# Nanobody mutations at a DNA ligase BRCT domain

The target was the BRCT domain of DNA ligase from Lawsonia intracellularis.

Target sequence: TTKGFFTGKKLLFTGTLERPRAEMKRLAEEAGAIVMTGISHKLDYVIAGKNPGSKLNKAQELHISILDEPTFLQKLLIVL

Starting nanobody, numbered sequentially: EVQLVESGGGLVQPGGSLTLSCAASGSISNIFNMAWYRQAPGKKRELVAGIHSYDITAYMDSVKGRFTISRDNAKNSVYLQMNSLRAEDTAVYYCAALIRVGGRPGYRKPYWGQGTLVTVSS

Structure prediction before any mutation:
Amino acid sequence: TTKGFFTGKKLLFTGTLERPRAEMKRLAEEAGAIVMTGISHKLDYVIAGKNPGSKLNKAQELHISILDEPTFLQKLLIVL
Amino acid sequence: EVQLVESGGGLVQPGGSLTLSCAASGSISNIFNMAWYRQAPGKKRELVAGIHSYDITAYMDSVKGRFTISRDNAKNSVYLQMNSLRAEDTAVYYCAALIRVGGRPGYRKPYWGQGTLVTVSS
């Protein structure tokens, strides 16, 4: 057995995603991620869509890793 | 226990097309996703395309626009339609299934097929 890439990871979605936010949250949680509602130093990743606004700026200031939606989906589906 | 059987590989000229098939059998109710990987001689096995049970798909950048993954639930099968094939696509293609581990969110057990060879050569 193995972990997925996001197993146990704390994620925040921001900006406009191609897929519905609720669907993306459900998918992340099924993969074992913890979906957060606010930006903080405890986040492992920010998943940024279009026009992510001030949350992206804060993530950069806190040195949180940022992924776009296609990269998130690739890592979600990869065997590690 | 999951068994995966790939088919559809072969020799094709550059610019040509092939469809790969992967039939899943056994204890398939817990499949998290299915995916195609490939391994060229001397290279690491790499993800090509994956599909989740909600038909959410992902592709490596090098195949986007040329390859399409799809699923037929009635046959418990996934397909990889490969168009505009290039010599660089030459590889053994493997089907993989990730099975959910009960009680451990995000943990998965991988199962692999035996592979099917795709050769793109003039």
């Amino acid at each position: 057995t193995t972990k997925g890439f996001f197993t146990g990871k704390k994620l925040l979605f921001t900006g406009t995603l191609e897929r519905p936010r609720a669907e993306m949250k459900r998918l992340a949680e099924e993969a074992g991620a913890i979906v957060m509602t606010g930006i903080s130093h405890k986040l492992d990743y920010v998943i940024a869509g279009k026009n992510p606004g001030s949350k992206l700026n804060k993530a950069q200031e806190l040195h949180i890793s940022i992924l776009d939606e296609p990269t998130f989906l690739q890592k979600l589906l990869i065997v590690l | 226990e999951v068994q995966l059987v790939e088919s559809g590989g072969g020799l094709v000229q550059p610019g040509g097309s092939l469809t790969l098939s992967c039939a899943a059998s056994g204890s398939i109710s817990n499949i998290f996703n299915m995916a195609w990987y490939r391994q060229a001689p001397g290279k690491k096995r790499e993800l090509v395309a994956g599909i989740h049970s909600y038909d959410i798909t992902a592709y490596m950048d090098s195949v986007k626009g040329r390859f399409t993954i799809s699923r037929d639930n009635a046959k418990n099968s996934v397909y990889l339609q490969m168009n505009s094939l290039r010599a660089e696509d030459t590889a053994v293609y493997y089907c993989a299934a990730l099975i959910r581990v009960g009680g451990r969110p995000g943990y998965r057990k991988p199962y692999w097929g035996q592979g099917t060879l795709v050769t793109v050569s003039s």

Every structure and outcome below came from comparing computer predictions, and none was measured.

## 1. D55G

For D55G, the predicted binding verdict was neutral. In the binder's CDR2, Asp55 only grazed target Arg19, as did glycine, suggesting that the opposite charges had formed no important pair. The starting design remained the baseline.

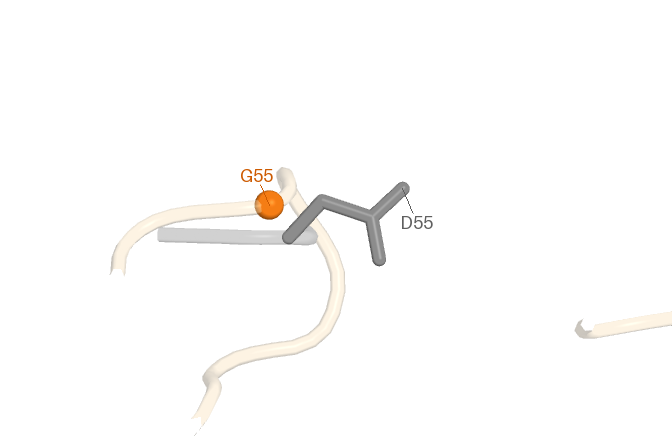
D55G, with the old side chain gray and the new orange; target residues, blue in close-ups, are too distant to appear here. Throughout, dashed lines are the polar contacts of just the one model drawn; some don't hold up in repeat predictions, and the text doesn't count them.

## 2. G50M+I51W

Carrying G50M+I51W, the binder was predicted to bind like the baseline, which stayed in place. In CDR2, Met50 settled against target Leu77, which glycine had only brushed, while Trp51 found no lasting partner. Binder Phe32 lost its hold on target Glu30 and Ala31, perhaps offsetting the added hydrophobic contact.

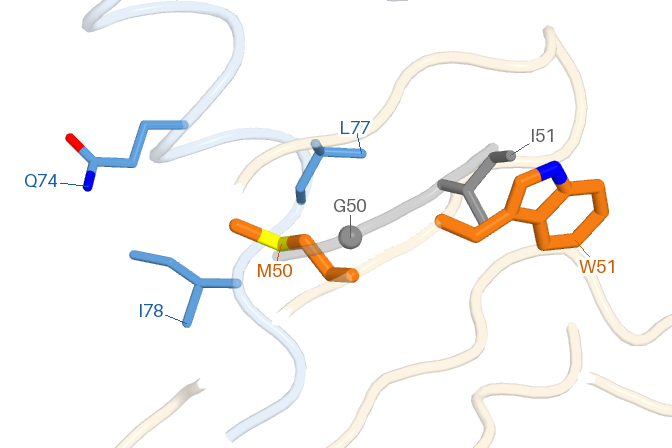
G50M+I51W beside target Gln74, Leu77 and Ile78.

## 3. G50F+G106Q

Relative to the baseline, G50F+G106Q was predicted to bind far worse. In CDR3, Gly106 had hydrogen-bonded through its backbone to target Gly4 and Thr7, while binder Gly50 lay near target Leu77. Either larger side chain might have crowded the interface, but this candidate could not be placed reliably, leaving the cause unclear.

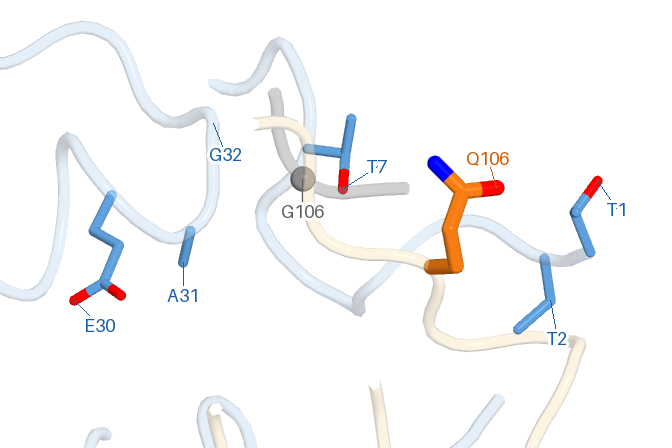
G106Q laid onto the baseline's pose, near target Thr7, Glu30 and Ala31.

## 4. Y54T+Y107N

Y54T+Y107N made the modelled binder neither tighter nor looser. In CDR3, Asn107 gave up the ring's packing against target Lys3 and Thr7. In CDR2, Thr54 skimmed target Arg26 and Leu27, where tyrosine had made no consistent contact. Neither ring seemed essential here, and the baseline stood.

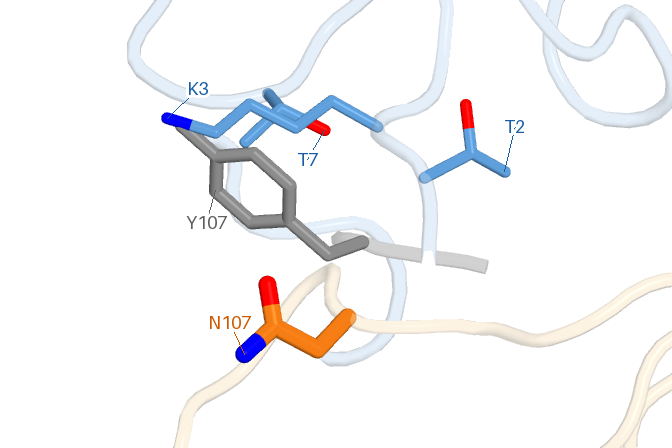
Y107N with target Thr2, Lys3 and Thr7.

## 5. D55F+G106S

Predicted binding with D55F+G106S worsened sharply. The mutations put a bulky ring at the CDR2 position near target Arg19 and replaced the CDR3 glycine bonded to target Gly4 and Thr7. Serine may have restricted the loop's shape, but no dependable pose emerged, and neither mutation could be blamed alone.

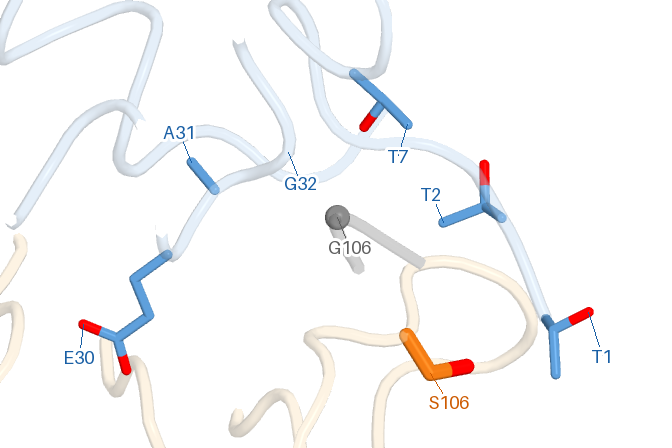
G106S superimposed on the baseline's pose, near target Thr7, Ala31 and Gly32.

## 6. R108E

The R108E variant was expected to bind about as well as the baseline, and was not kept. In CDR3, Glu108 lost arginine's hydrogen bond to the backbone of target Leu76 but preserved the backbone pairing with target Thr2. Tolerance of this reversal suggested that positive charge mattered little there.

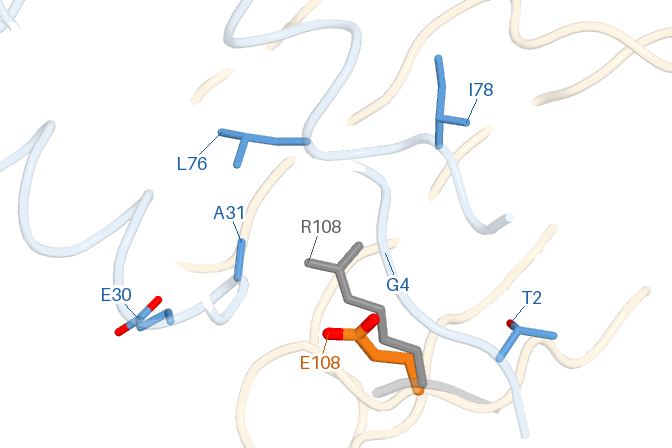
R108E among target Thr2, Gly4 and Leu76.

## 7. S53K+K109E

For S53K+K109E, the computed verdict was favorable, and this candidate became the baseline. In CDR2, Ser53 had lacked a stable partner, whereas the longer, positive Lys53 formed a salt bridge with target Glu30. Binder Arg100 lost its own bridge to that residue. In CDR3, Glu109 exchanged lysine's faint contact with target Thr1 for a backbone hydrogen bond to target Thr2. Either mutation could have supplied the gain.

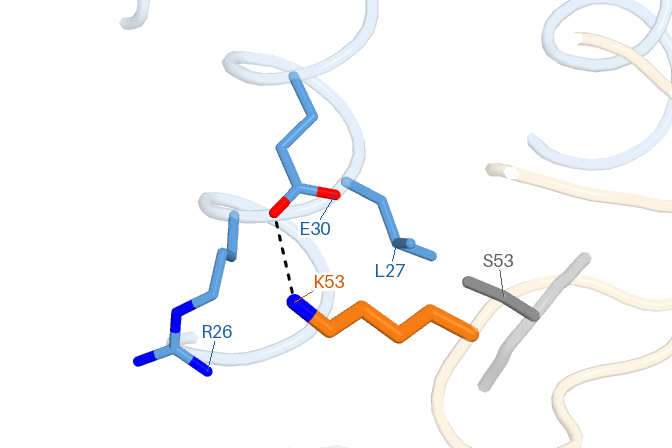
S53K facing target Arg26, Leu27 and Glu30.

## 8. K53S+I56T

Carrying K53S+I56T, the binder matched the baseline in predicted binding. Restoring Ser53 removed the salt bridge to target Glu30. Nearby in CDR2, Thr56 kept isoleucine's contacts with target Arg19 and Leu73, reached Leu27 and added a hydrogen bond to Arg19. The effects may have cancelled, or the bridge may have mattered little. The baseline retained Lys53 and Ile56.

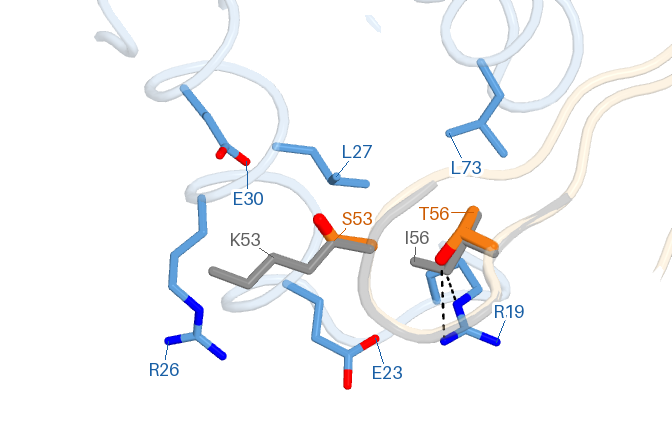
K53S+I56T with target Arg19, Leu27, Glu30 and Leu73.

## 9. L98E+Y107Q

Against the baseline, L98E+Y107Q was predicted to bind much more weakly. In CDR3, Glu98 still lay against target Val79, but placing a charge on that hydrophobic side chain was plausibly costly. Binder Gln107 also lost tyrosine's backbone pairing with target Thr2 and its packing against Gly4 and Ala31, so both mutations were suspects.

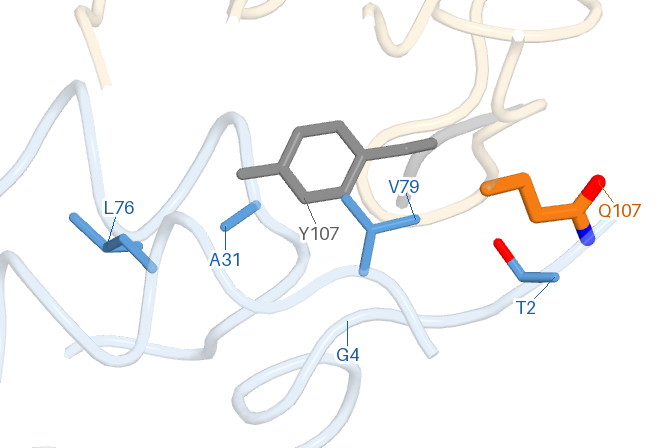
Y107Q near target Thr2, Gly4 and Ala31.

## 10. L98A

L98A made the nanobody a far looser binder in the prediction. Binder Leu98 had rested against target Val79, and with alanine the complex had no trustworthy arrangement. This single mutation suggested that the position needed hydrophobic bulk beyond a methyl group.

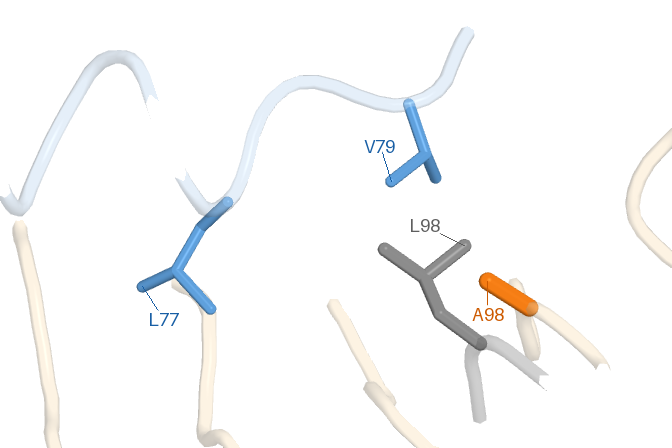
L98A with target Leu77 and Val79.

## 11. M34I+R108F

Computed binding with M34I+R108F improved greatly, and both mutations joined the baseline. Binder Arg108 had by now been only brushing target Thr2. Phe108 paired with that residue's backbone and nestled against target Gly4 and Val79, while binder Gly106 regained its bonds to target Gly4 and Thr7.

An uncharged ring may have seated CDR3 better against these target loops. Ile34 in CDR1, like methionine before it, made no persistent target contact, though it could have helped indirectly.

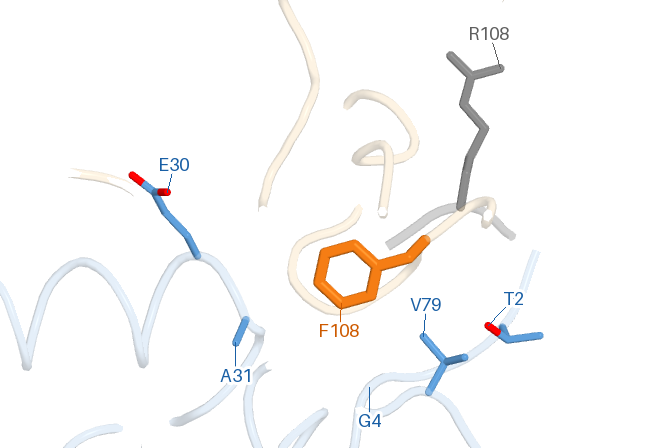
R108F alongside target Thr2, Gly4 and Val79.

## 12. N33Y+P105D

The N33Y+P105D variant was expected to bind less tightly than the baseline. In CDR1, Tyr33 stayed against target Leu77 and hydrogen-bonded to its backbone, where asparagine had bonded to Leu76. In CDR3, Asp105 pressed against target Glu29 and Glu30, which proline had only skirted. Repulsion between these acids could explain the decline, as could the lost bond between binder Gly106 and target Gly4.

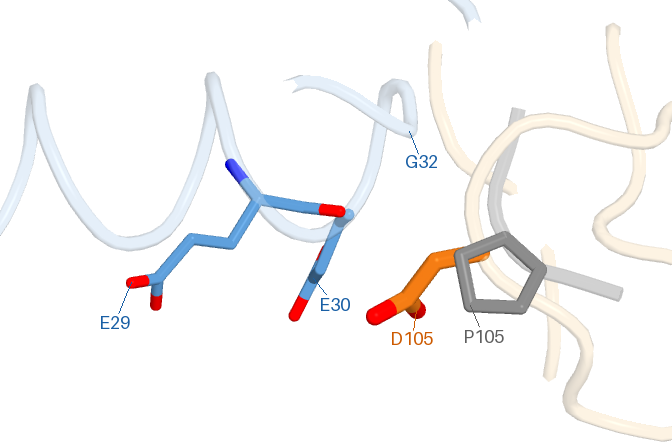
P105D next to target Glu29, Glu30 and Gly32.

## 13. G106Q

Relative to the baseline, G106Q was predicted to bind about the same, so glycine stayed. Binder Gln106 lost the backbone pairing with target Gly4 and Glu30, kept the bond to Thr7 and leaned against Ala31 and Gly32. This tolerance cast suspicion on G50F in candidate 3, although the baseline had changed since then.

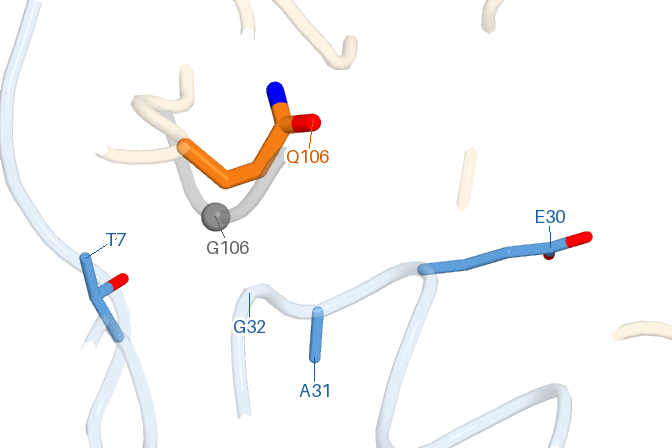
G106Q with target Thr7, Glu30, Ala31 and Gly32.

## 14. H52F

For H52F, the predicted verdict was favorable, and the mutation was carried forward. In CDR2, His52 had sat among target Leu27, Leu76 and Leu77 while hydrogen-bonding to the backbone of Leu73. Phenylalanine gave up the bond but kept the packing. A nonpolar ring apparently suited this patch of helical leucines better than a polar one.

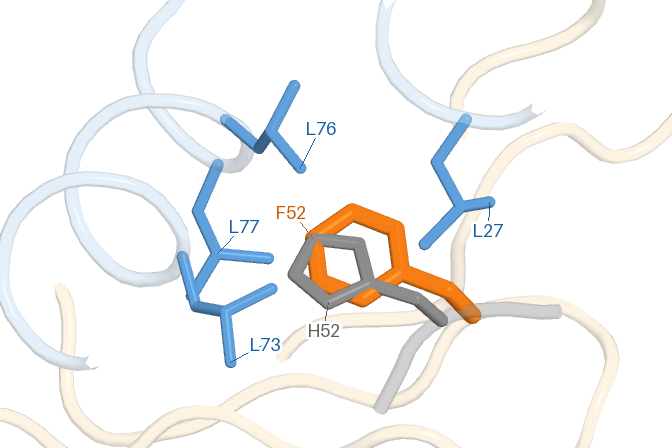
H52F amid target Leu27, Leu73, Leu76 and Leu77.

## 15. F32V+F52L

Carrying F32V+F52L, the binder was modelled to bind worse than the baseline. In CDR1, Val32 no longer held target Glu30 and Ala31. Binder Leu52 still reached target Leu76 and Leu77 but lost Leu27. Both replacements were hydrophobic, so the likely problem was reduced size or altered shape at one or both sites.

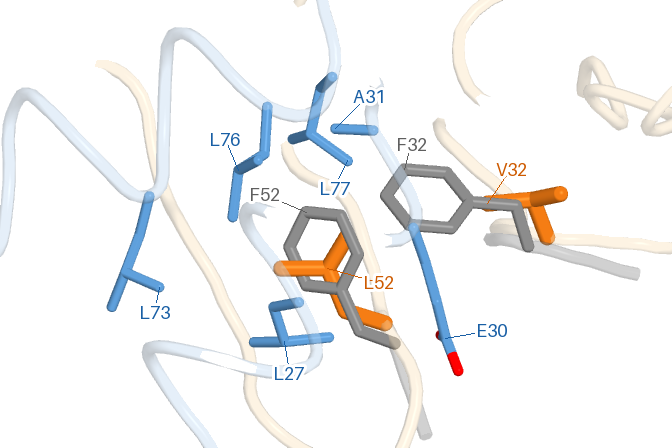
F32V+F52L with target Leu27, Glu30, Ala31, Leu76 and Leu77.

## 16. A58Y+R100Y

Compared with the baseline, A58Y+R100Y weakened predicted binding. In CDR2, Tyr58 kept alanine's contacts with target Leu73 and Leu77, reached Pro70 and hydrogen-bonded to Gln74. In CDR3, Tyr100 added a hydrogen bond to the existing contact with target Glu30. However, binder Tyr59, Met60 and Asp61 all lost interactions with target Gln74, suggesting that Tyr58 gained contacts at its neighbors' expense.

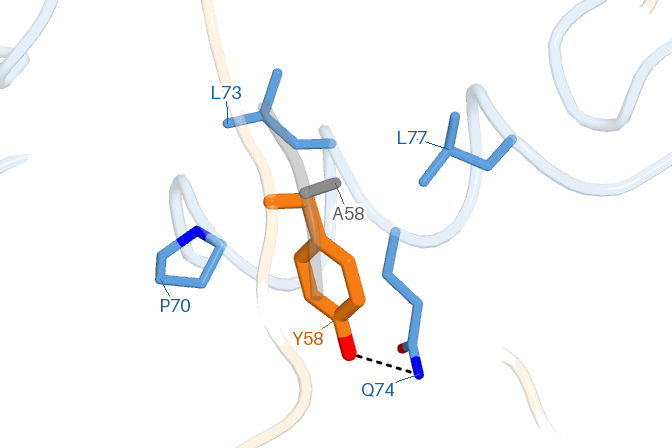
A58Y against target Pro70, Leu73, Gln74 and Leu77.

## What this target wants from a binder

The best design was candidate 14, carrying M34I+H52F+S53K+R108F+K109E. It was predicted to bind far better than the start, with a confidently modelled interface.

Final sequence: EVQLVESGGGLVQPGGSLTLSCAASGSISNIFNIAWYRQAPGKKRELVAGIFKYDITAYMDSVKGRFTISRDNAKNSVYLQMNSLRAEDTAVYYCAALIRVGGRPGYFEPYWGQGTLVTVSS

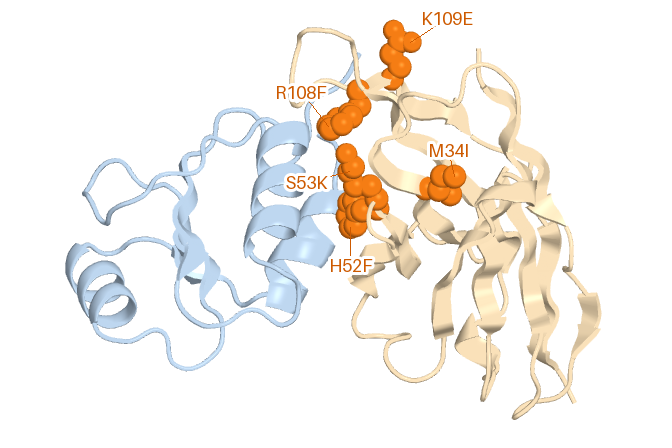
The final complex, with the target pale blue, the binder pale orange and side chains that differ from the start as orange spheres.

The predictions favored well-fitted hydrophobic side chains, most clearly binder Phe52 against target Leu27, Leu76 and Leu77, and binder Leu98 against target Val79. Paired mutations also supported binder Phe32 near target Glu30 and Ala31, and binder Phe108, whose backbone paired with target Thr2, although its Val79 contact did not persist in the final design.

Around these, the favored design placed a positive Lys53 by target Glu30, though serine served when paired with Thr56. Its Gly106 backbone bonded to target Gly4, Thr7 and Glu30, and its small Ala58 appeared to leave room for binder residues 59 to 61 to engage target Gln74.

The predictions argued against shrinking binder Leu98. With less certainty, because the mutations came in pairs, they also disfavored acids at binder positions 98 and 105, smaller side chains at 32 and 52, and bulky rings at 50, 55 and 58.